User: What is the target?

Advisor: It is a LacI family DNA-binding transcriptional regulator from an unclassified Microbacterium, possibly just one domain of it. The site in question is mostly helical, with adjoining loops.

User: The binder is an antibody Fv, numbered sequentially along each chain.

Target: MSGERAPTIEDVATAAHVSRSTVSRVINHDPRVSFAVWEAVTRAIQELAYIPDPSAQALARRRGAAPGAEPDAGPV

Starting design: VH: DVQLQESGPGLVKPSQSLSLTCTVTGYSVTGYGPKNWIRQFPGNKLEWMGYIRNDGSTYYNPSLKSRISITRDTSKNQFFLQLNSVTTEDTATYYCAIWVVIQEYWGQGTLVTVSA VL: DIVLTQSPTIMSVSPGEKVTLTCSASSSSLSHRLYWYQQKPGSSPKVWIYSISRLASGVPARFSGSGSGTSYSLTISSMEAEDAASYFCLQWLSTPWTFGGGTKLELK

Co-folded model of the target and the binder:
């Protein structure tokens, strides 16, 4: 499962049955998020081994992202 | 991999300002999770100082009142701490950290001594 | 501000003994917004237990967390030498986010 493609924030949202913006609020430590939502999202993050896109700045500049099967330490 | 590194002067005189830089590699300062400053006093007590969010909004610990400012430079992938009017009670190890809910990235910390 | 009180401040424990560290909140329920951190000398704190009871990645199964309302605990079922560290609780129910004063756990 984890070897096919890296999980996305949309995958977390789908698994937790919430919107993408709700996942963003959880990840950003918004205290107004209900306990039930927080638990569902954090469980989905853990189960999917979701790691926020650490190269979002570099990736945004390139658009069209490197082939997604292999993570790379490069600039993407 | 994600790395955070604090930098700045290790010695600051009372009444001056303390300025620190957190340089981030492997993660964007506009990415998810608040970008925090935390300090640890002699005696190990930890204090959360404040954060800047992915949208640039900030929140500061009221104990620091108007002395604190947290900013960022997205082109250099850095975020900054400024603490004004320091006293010897501000002597501490200062950490920068990005808290992404269940994954946290911390710098190694930098000691700042406030002394005449 | 929510004050977190950790006791004891220092605890010395022999290998194999059960360890229980406590964290008490000054307000009502933290609603699962309580984390535990481990810190070894010379290193930054590391999140160890999140959401009261869920172990961070790589944390040995001998660790557990529990609690509700204003009272929370971190337990080590059988003390090992590598567990000697300082442990802090953190609440993020309301800003400012606050840490407990810490418990230094020493190997006897």
């Amino acid at each position: 499962m984890s070897g096919e493609r890296a999980p996305t924030i949309e995958d977390v949202a789908t698994a937790a049955h919430v919107s993408r913006s709700t996942v963003s609020r959880v990840i950003n430590h918004d205290p107004r998020v209900s306990f039930a939502v927080w638990e569902a999202v954090t469980r989905a993050i853990q189960e999917l081994a979701y790691i926020p896109d650490p190269s979002a700045q570099a990736l945004a500049r390139r658009r069209g992202a490197a082939p997604g099967a292999e993570p790379d330490a490069g600039p993407v | 991999d994600v790395q955070l590194q604090e930098s700045g002067p290790g010695l600051v005189k009372p009444s001056q300002s303390l300025s620190l830089t957190c340089t981030v590699t492997g993660y964007s300062v506009t990415g998810y999770g608040p970008k925090n400053w935390i300090r640890q006093f002699p005696g190990n007590k930890l204090e959360w100082m404040g954060y800047i969010r992915n949208d640039g909004s900030t929140y500061y610990n009221p104990s620091l009142k108007s002395r604190i400012s947290i900013t960022r430079d997205t082109s250099k992938n850095q975020f900054f701490l400024q603490l004004n009017s320091v006293t010897t009670e501000d002597t501490a190890t200062y950490y920068c950290a990005i808290w992404v809910v269940i994954q946290e990235y911390w710098g190694q910390g930098t000691l700042v001594t406030v002394s005449a | 501000d929510i004050v977190l009180t950790q006791s004891p401040t220092i605890m010395s424990v022999s290998p194999g003994e059960k360890v229980t560290l406590t964290c008490s909140a000054s307000s009502s329920s933290l609603s699962h917004r309580l984390y535990w951190y481990q810190q070894k000398p010379g290193s930054s704190p590391k999140v160890w237990i999140y959401s009261i009871s869920r172990l961070a990645s790589g944390v040995p199964a001998r660790f557990s967390g529990s609690g509700s309302g204003t009272s929370y605990s971190l337990t080590i079922s059988s003390m090992e030498a590598e567990d000697a560290a300082s442990y802090f609780c953190l609440q993020w129910l309301s800003t400012p986010w606050t840490f407990g004063g810490g418990t230094k756990l020493e190997l006897k």

Advisor: Every structure and binding outcome here is computed, and none is measured. The starting design is the first template, the best design so far on which edits are made. It has no reliably predicted position on the target.

User: How does the variant with heavy tyrosine 32 to asparagine and light leucine 93 to glutamine stack up against the template?

Advisor: Roughly level in predicted binding, so the template stays. These CDR-H1 and CDR-L3 edits add polar amides, but neither design docks convincingly.

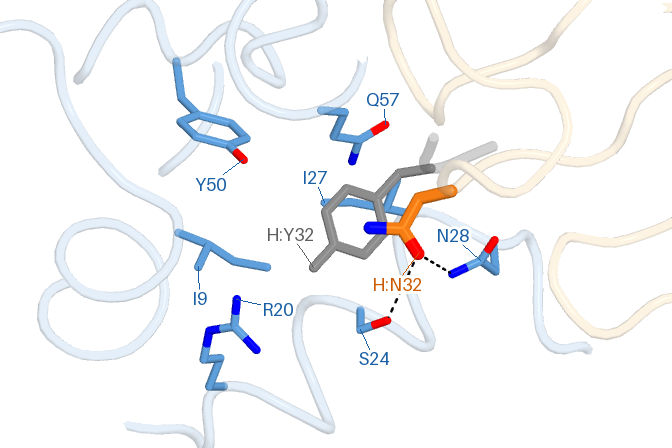
Heavy tyrosine 32 to asparagine is shown with target Ser24, Ile27 and Asn28, with the old side chain gray, the new one orange and the target blue. Throughout, dashed lines are the polar contacts of just the one model drawn; the text counts only contacts that most of the models share.

User: Light tyrosine 35 to aspartate with light arginine 54 to histidine: good idea or bad?

Advisor: Bad; predicted binding drops. CDR-L1 trades a ring for an acid and CDR-L2 loses a positive charge, but without a dependable pose, contacts cannot explain the drop.

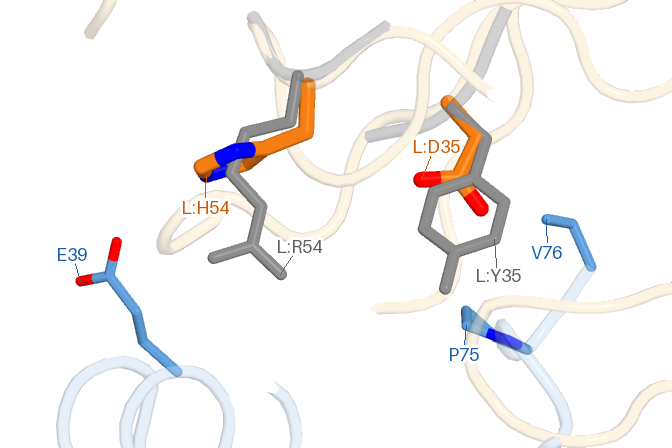
Light arginine 54 to histidine and tyrosine 35 to aspartate are shown with target Glu39, Pro75 and Val76, the old binder overlaid on the new pose.

User: Is binding worse or better with heavy glycine 33 to threonine and light serine 31 to asparagine?

Advisor: Worse, as modelled. Both edits enlarge small residues, in CDR-H1 and CDR-L1, and the placement remains uncertain.

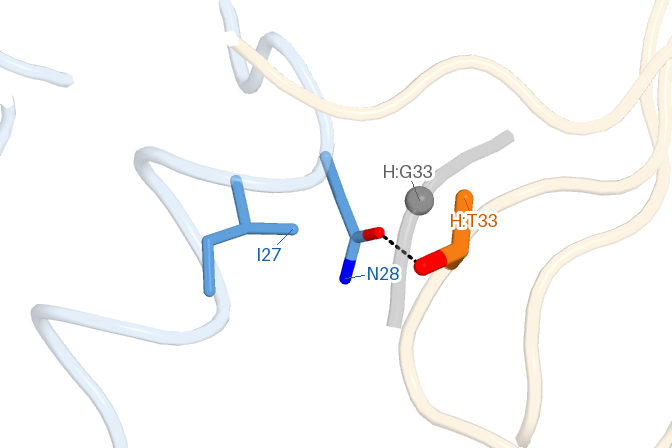
Heavy glycine 33 to threonine is shown with target Ile27 and Asn28.

User: How does heavy glycine 33 to threonine compare when paired with light serine 31 to methionine?

Advisor: It is predicted to fall behind the template, again without a clear pose. The shared threonine is a suspect, though it is never tried alone.

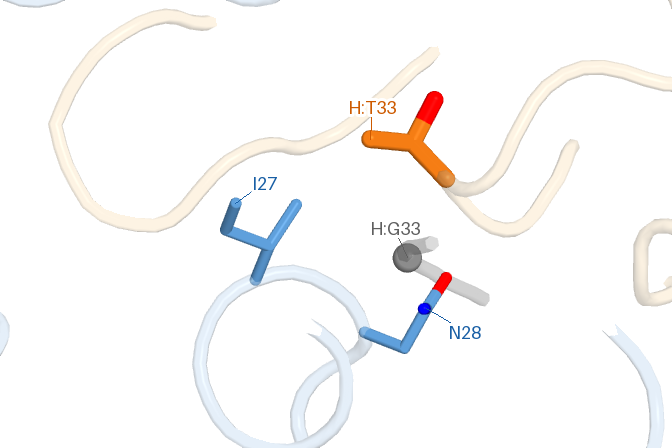
Heavy glycine 33 to threonine in this variant appears with target Ile27 and Asn28.

User: Is it a good idea to change heavy glycine 31 to serine, valine 100 to threonine, glutamine 103 to threonine and glutamate 104 to aspartate?

Advisor: Yes, predicted affinity rises sharply, and this becomes the template. A well-defined pose appears. In CDR-H1, heavy Ser31 hydrogen-bonds to target Asp53, a natural pairing of hydroxyl and carboxylate. In CDR-H3, heavy Thr100 rests against target Pro52, while Thr103 and Asp104 make no lasting contact and may affect loop shape. The credit belongs to the set.

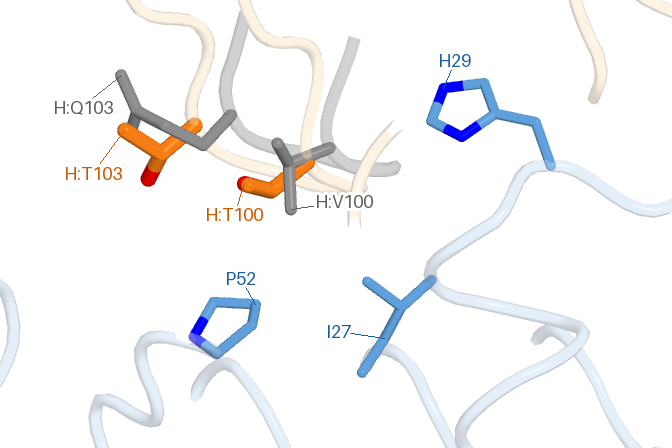
Heavy valine 100 to threonine and glutamine 103 to threonine are shown with target Ile27, His29 and Pro52.

User: Is binding worse or better with heavy glycine 26 to arginine, asparagine 54 to glycine and tyrosine 105 to methionine, plus light arginine 33 to phenylalanine?

Advisor: Far worse in the prediction, and the pose is lost. In the template, heavy Gly26 bonds backbone to backbone with target Ala56, heavy Asn54 hydrogen-bonds to target Asn28, and heavy Tyr105 only grazes target Ile51. Light Arg33 lies against target Trp38 and bonds to the backbone of Pro31 and Val33. The new glycine and phenylalanine cannot make side-chain hydrogen bonds, which may contribute.

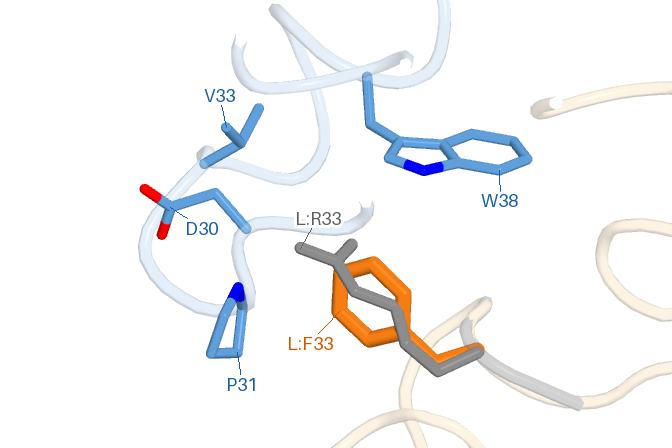
Light arginine 33 to phenylalanine is overlaid on the earlier pose with target Pro31, Val33 and Trp38.

User: Where do heavy glycine 33 to arginine and isoleucine 102 to leucine leave the design?

Advisor: Far behind in predicted binding, with no reliable pose. The template's heavy Gly33 backbone bonds to target Asn28, an approach that a side chain may obstruct. Heavy Ile102 fits against target Ile45 and Gln46, and leucine branches differently.

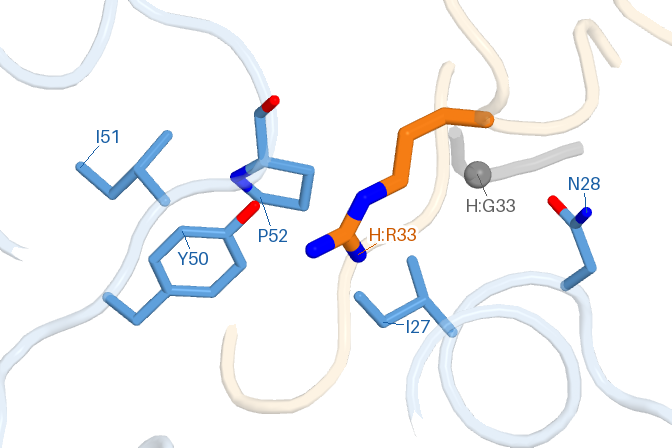
Heavy glycine 33 to arginine is overlaid on the earlier pose with target Ile27, Asn28 and Pro52.

User: Good idea or bad: heavy serine 31 to threonine, tyrosine 32 to leucine and glycine 33 to serine, with light leucine 55 to valine?

Advisor: Bad; modelled binding falls steeply and the docking becomes uncertain. The heavy edits alter consecutive contacts: Ser31 with target Asp53, Tyr32 with target Ile9, Ser24 and Ile27, and Gly33 with target Asn28. They seem likelier causes than the edit at light Leu55, which only brushes target Gln46.

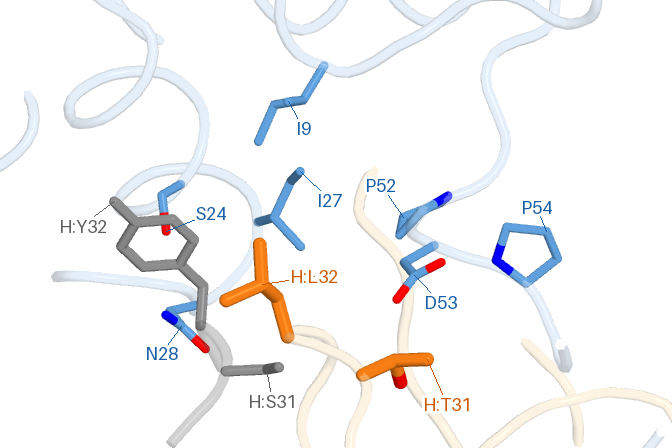
Heavy tyrosine 32 to leucine and serine 31 to threonine are shown with target Ile9, Ile27 and Asp53.

User: Is binding worse or better with heavy proline 34 to glycine, arginine 53 to glycine and tyrosine 105 to histidine, plus light tyrosine 50 to proline?

Advisor: Much worse, by prediction, with no settled pose. Heavy Pro34 gives up its packing against target Asn28 and His29, heavy Arg53 its bond to the Asn28 backbone, and light framework Tyr50 its bond to target Gln46. Heavy Tyr105 has little contact to lose. The glycines may also loosen their loops, and proline may distort the framework.

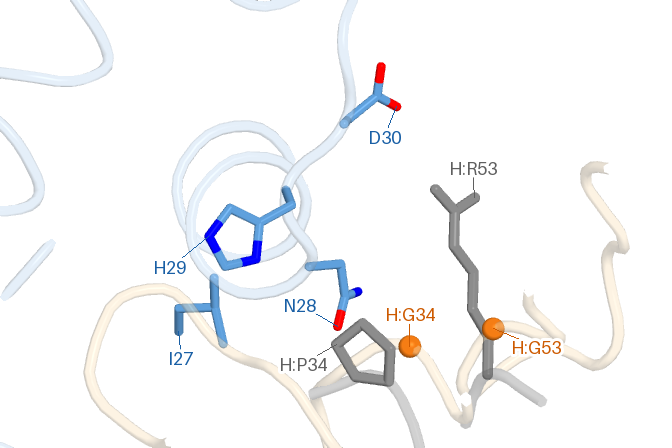
Heavy proline 34 to glycine and arginine 53 to glycine are shown with target Asn28 and His29.

User: How do heavy tyrosine 27 to phenylalanine and valine 101 to leucine, with light serine 31 to arginine and tyrosine 35 to arginine, stack up?

Advisor: Far behind the template in computed binding, and no longer clearly docked. Heavy Val101 nestles among target Val26, Ile27, Trp38 and Thr42, a largely nonpolar patch where leucine may be too long. However, the edits also disturb heavy Tyr27 against target Asp53 and Ala56, light Tyr35 against target Trp38, and light Ser31 at the edge of target Phe35.

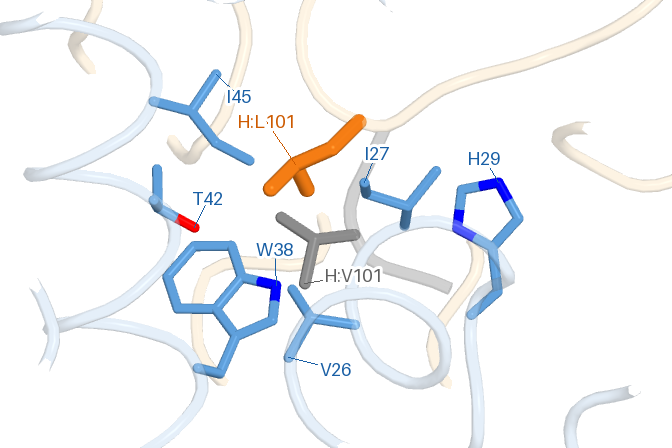
Heavy valine 101 to leucine is shown with target Val26, Ile27, Trp38 and Thr42.

User: Would heavy glycine 26 to valine and proline 34 to phenylalanine, with light arginine 54 to glutamate and leucine 55 to tyrosine, be a good idea?

Advisor: No, expected affinity drops heavily and the pose dissolves. The template's light Arg54 forms a salt bridge with target Glu39 and bonds to Thr42 and Gln46, though it sits near the like-charged Arg43. Glutamate could repel Glu39. The heavy edits add bulk beside target Ala56, Asn28 and His29, and light 55 grows beside Gln46, so crowding is also plausible.

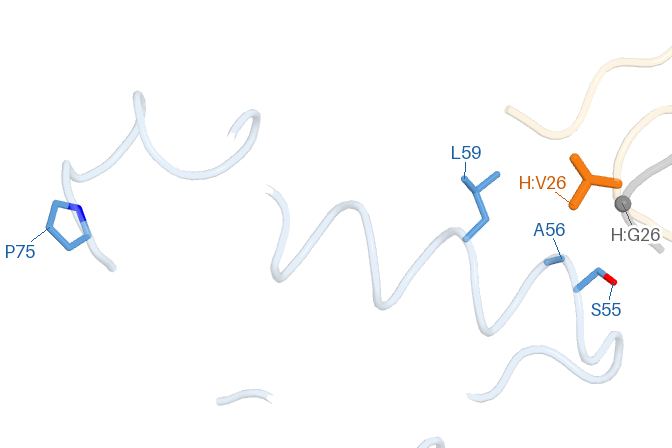
Heavy glycine 26 to valine is shown with target Ser55, Ala56 and Leu59.

User: Is binding worse or better with heavy tyrosine 105 to arginine and light arginine 54 to tryptophan?

Advisor: Far worse, as predicted, with no trustworthy pose. Rigid, bulky tryptophan may fit poorly among target Glu39, Thr42 and Gln46. Yet heavy Tyr105, despite its faint contact with target Ile51, is replaced only in losing variants and could support CDR-H3.

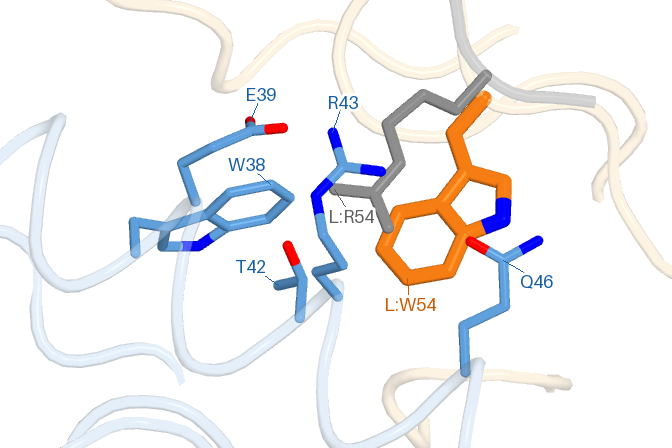
Light arginine 54 to tryptophan is overlaid on the earlier pose with target Glu39, Thr42, Arg43 and Gln46.

User: How does light histidine 32 to leucine with light arginine 33 to phenylalanine compare?

Advisor: It trails far behind in the prediction, its placement unresolved. In the template, these residues lie against target Phe35 and Trp38 respectively. Hydrophobic replacements might seem suitable, but they cannot hydrogen-bond to the nearby target backbone, so this patch may prefer polar partners.

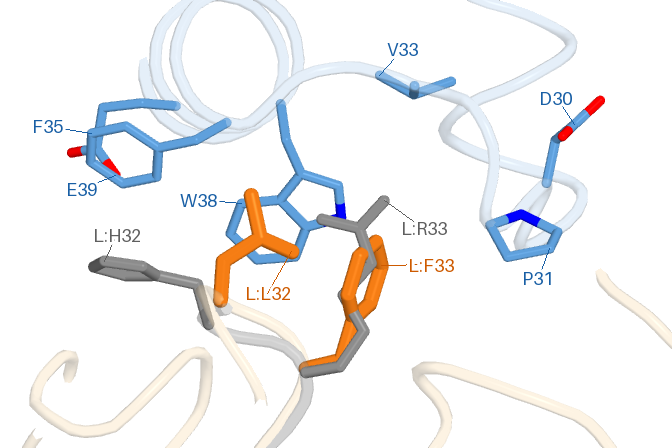
Light arginine 33 to phenylalanine and histidine 32 to leucine are overlaid on the earlier pose with target Val33, Phe35 and Trp38.

User: Good idea or bad: heavy tyrosine 27 to phenylalanine, tyrosine 32 to phenylalanine and glycine 33 to serine, plus light tyrosine 35 to phenylalanine?

Advisor: Bad; predicted binding plunges and no firm pose remains. The tyrosines pack against the target and phenylalanine keeps their rings, so their contacts do not readily explain this. The missing hydroxyls may matter, or serine may disrupt the heavy Gly33 backbone bond to target Asn28.

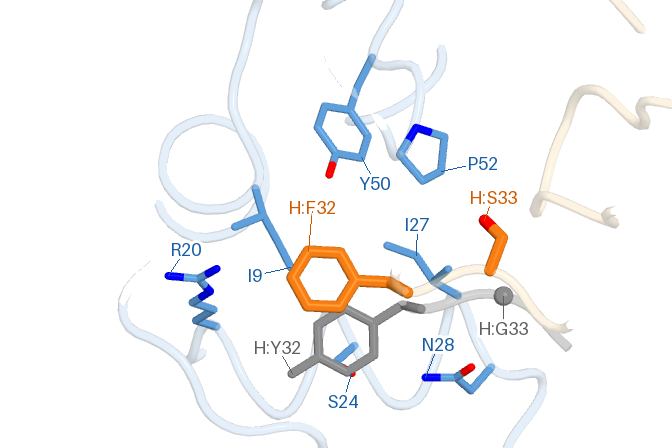
Heavy tyrosine 32 to phenylalanine and glycine 33 to serine are shown with target Ile9, Ser24, Ile27 and Asn28.

User: Is binding worse or better with heavy tyrosine 32 to glutamate and light arginine 33 to histidine, arginine 54 to asparagine and tryptophan 92 to threonine?

Advisor: Neither; predicted binding is about unchanged, and the template stays. Heavy Glu32 leaves target Ile9 but hydrogen-bonds to Ser24 and packs against Ile27, Asn28 and Pro52. Light His33 keeps target Trp38 without the backbone bonds, light Asn54 just reaches target Gln46, and light Thr92 loses target Trp38 and only skims His29. Heavy Val101 also loses target Val26. Gains may offset losses, and evidently neither arginine is indispensable in this combination.

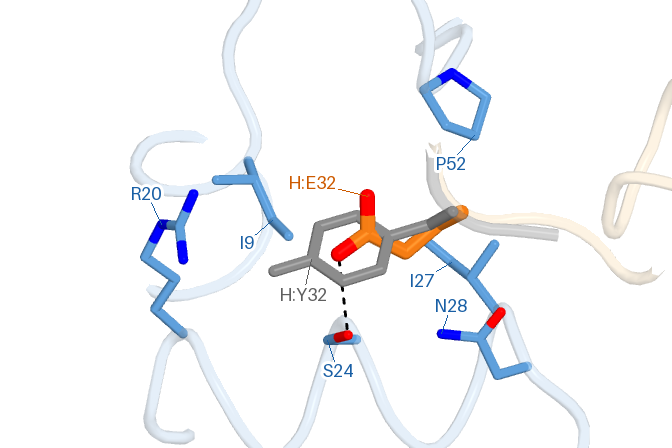
Heavy tyrosine 32 to glutamate is shown with target Arg20, Ser24, Ile27 and Asn28.

User: How does heavy arginine 53 to asparagine with light histidine 32 to asparagine stack up?

Advisor: Ahead in predicted binding, making it the new template. Heavy Asn53, in CDR-H2, packs against target Asn28 where arginine bonds to its backbone. Light Asn32 keeps the histidine's contact with target Phe35, adds packing against Trp38 and Glu39, and hydrogen-bonds to Glu39 and the Phe35 backbone. A compact amide seems to suit this aromatic and polar patch, though the edits are not tested separately.

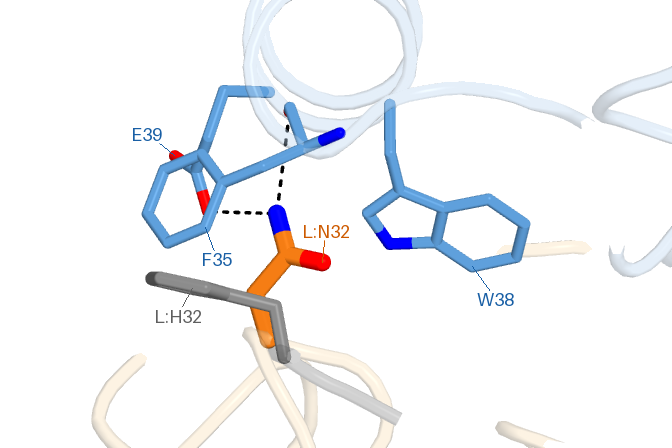
Light histidine 32 to asparagine is shown with target Phe35, Trp38 and Glu39.

User: Are heavy tyrosine 27 to arginine and serine 31 to arginine a good idea?

Advisor: No, modelled affinity falls sharply and the pose is lost. Both original residues meet target Asp53. Arginine would complement its charge, but the close fit of the ring and the short hydroxyl probably matters more.

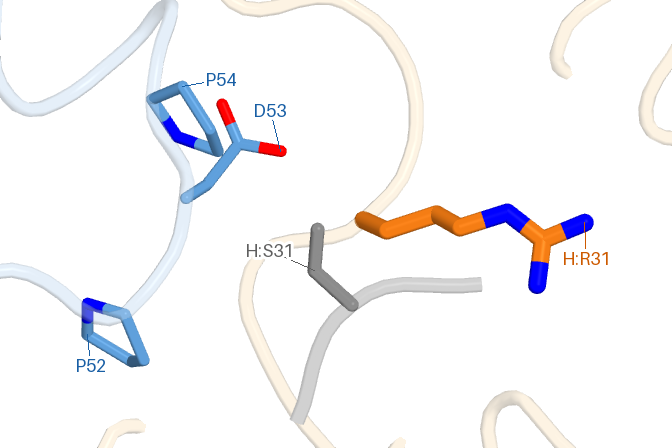
Heavy serine 31 to arginine is overlaid on the earlier pose with target Pro52, Asp53 and Pro54.

User: Is binding worse or better with heavy tryptophan 99 to serine and light tryptophan 92 to threonine?

Advisor: Better, by prediction, and both edits are kept. Heavy 99 only grazes target Ile27 and His29 before and after. Light Thr92 retains the packing against target His29 and adds a hydrogen bond. Light Tyr35 also reaches His29, and light Arg33 gains a bond to the target Asp30 backbone. Thr92 lacks its bond in the earlier variant that carries it, so it may depend on its surroundings, perhaps the room left by heavy Ser99.

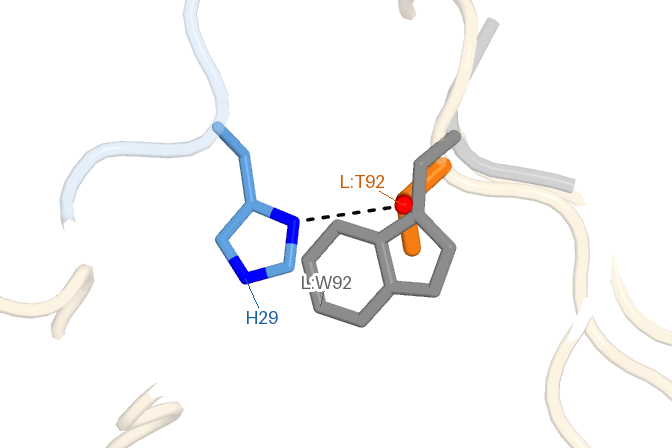
Light tryptophan 92 to threonine is shown with target His29.

User: Which design is best overall?

Advisor: That last variant, with a confidently modelled interface and far better predicted binding than the start. It carries heavy Ser31, Asn53, Ser99, Thr100, Thr103 and Asp104, and light Asn32 and Thr92.

Final design: VH: DVQLQESGPGLVKPSQSLSLTCTVTGYSVTSYGPKNWIRQFPGNKLEWMGYINNDGSTYYNPSLKSRISITRDTSKNQFFLQLNSVTTEDTATYYCAISTVITDYWGQGTLVTVSA VL: DIVLTQSPTIMSVSPGEKVTLTCSASSSSLSNRLYWYQQKPGSSPKVWIYSISRLASGVPARFSGSGSGTSYSLTISSMEAEDAASYFCLQTLSTPWTFGGGTKLELK

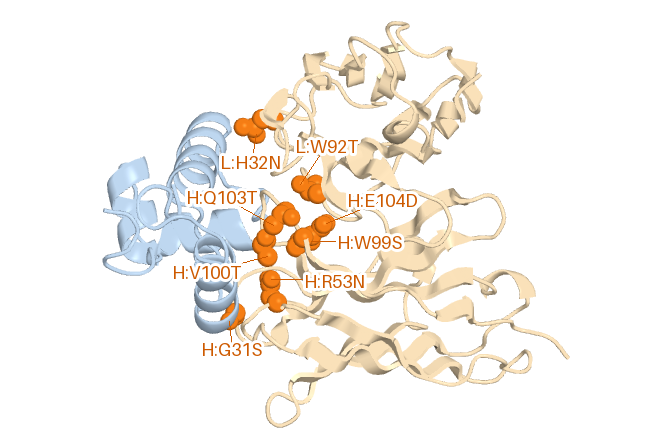
The whole final complex shows the target in pale blue and the binder in pale orange, with side chains that differ from the start as orange spheres.

User: What does this target want from a binder?

Advisor: The predictions favor compact polar side chains around a snug nonpolar contact, although the grouped edits leave individual roles uncertain. Heavy Val101 and Ile102 supply that contact, against target Val26, Ile27, Trp38 and Ile45, with heavy Thr100 beside target Pro52. Target Asp53 takes heavy Tyr27 and the small hydroxyl of Ser31. Glycines at heavy 26 and 33 allow backbone bonds to target Ala56 and Asn28, and heavy Pro34, Asn53 and Asn54 also meet Asn28.

On the light chain, the models favor an amide at 32 for target Phe35 and Glu39, and threonine at 92, with Tyr35 and Trp97, for target His29. Light 33 and 54 keep arginine, with polar replacements tolerated in one combination. They disfavor enlarging those heavy glycines, putting hydrophobic residues at light 32, 33 or 54, and crowding target Asp53 with arginines for charge alone.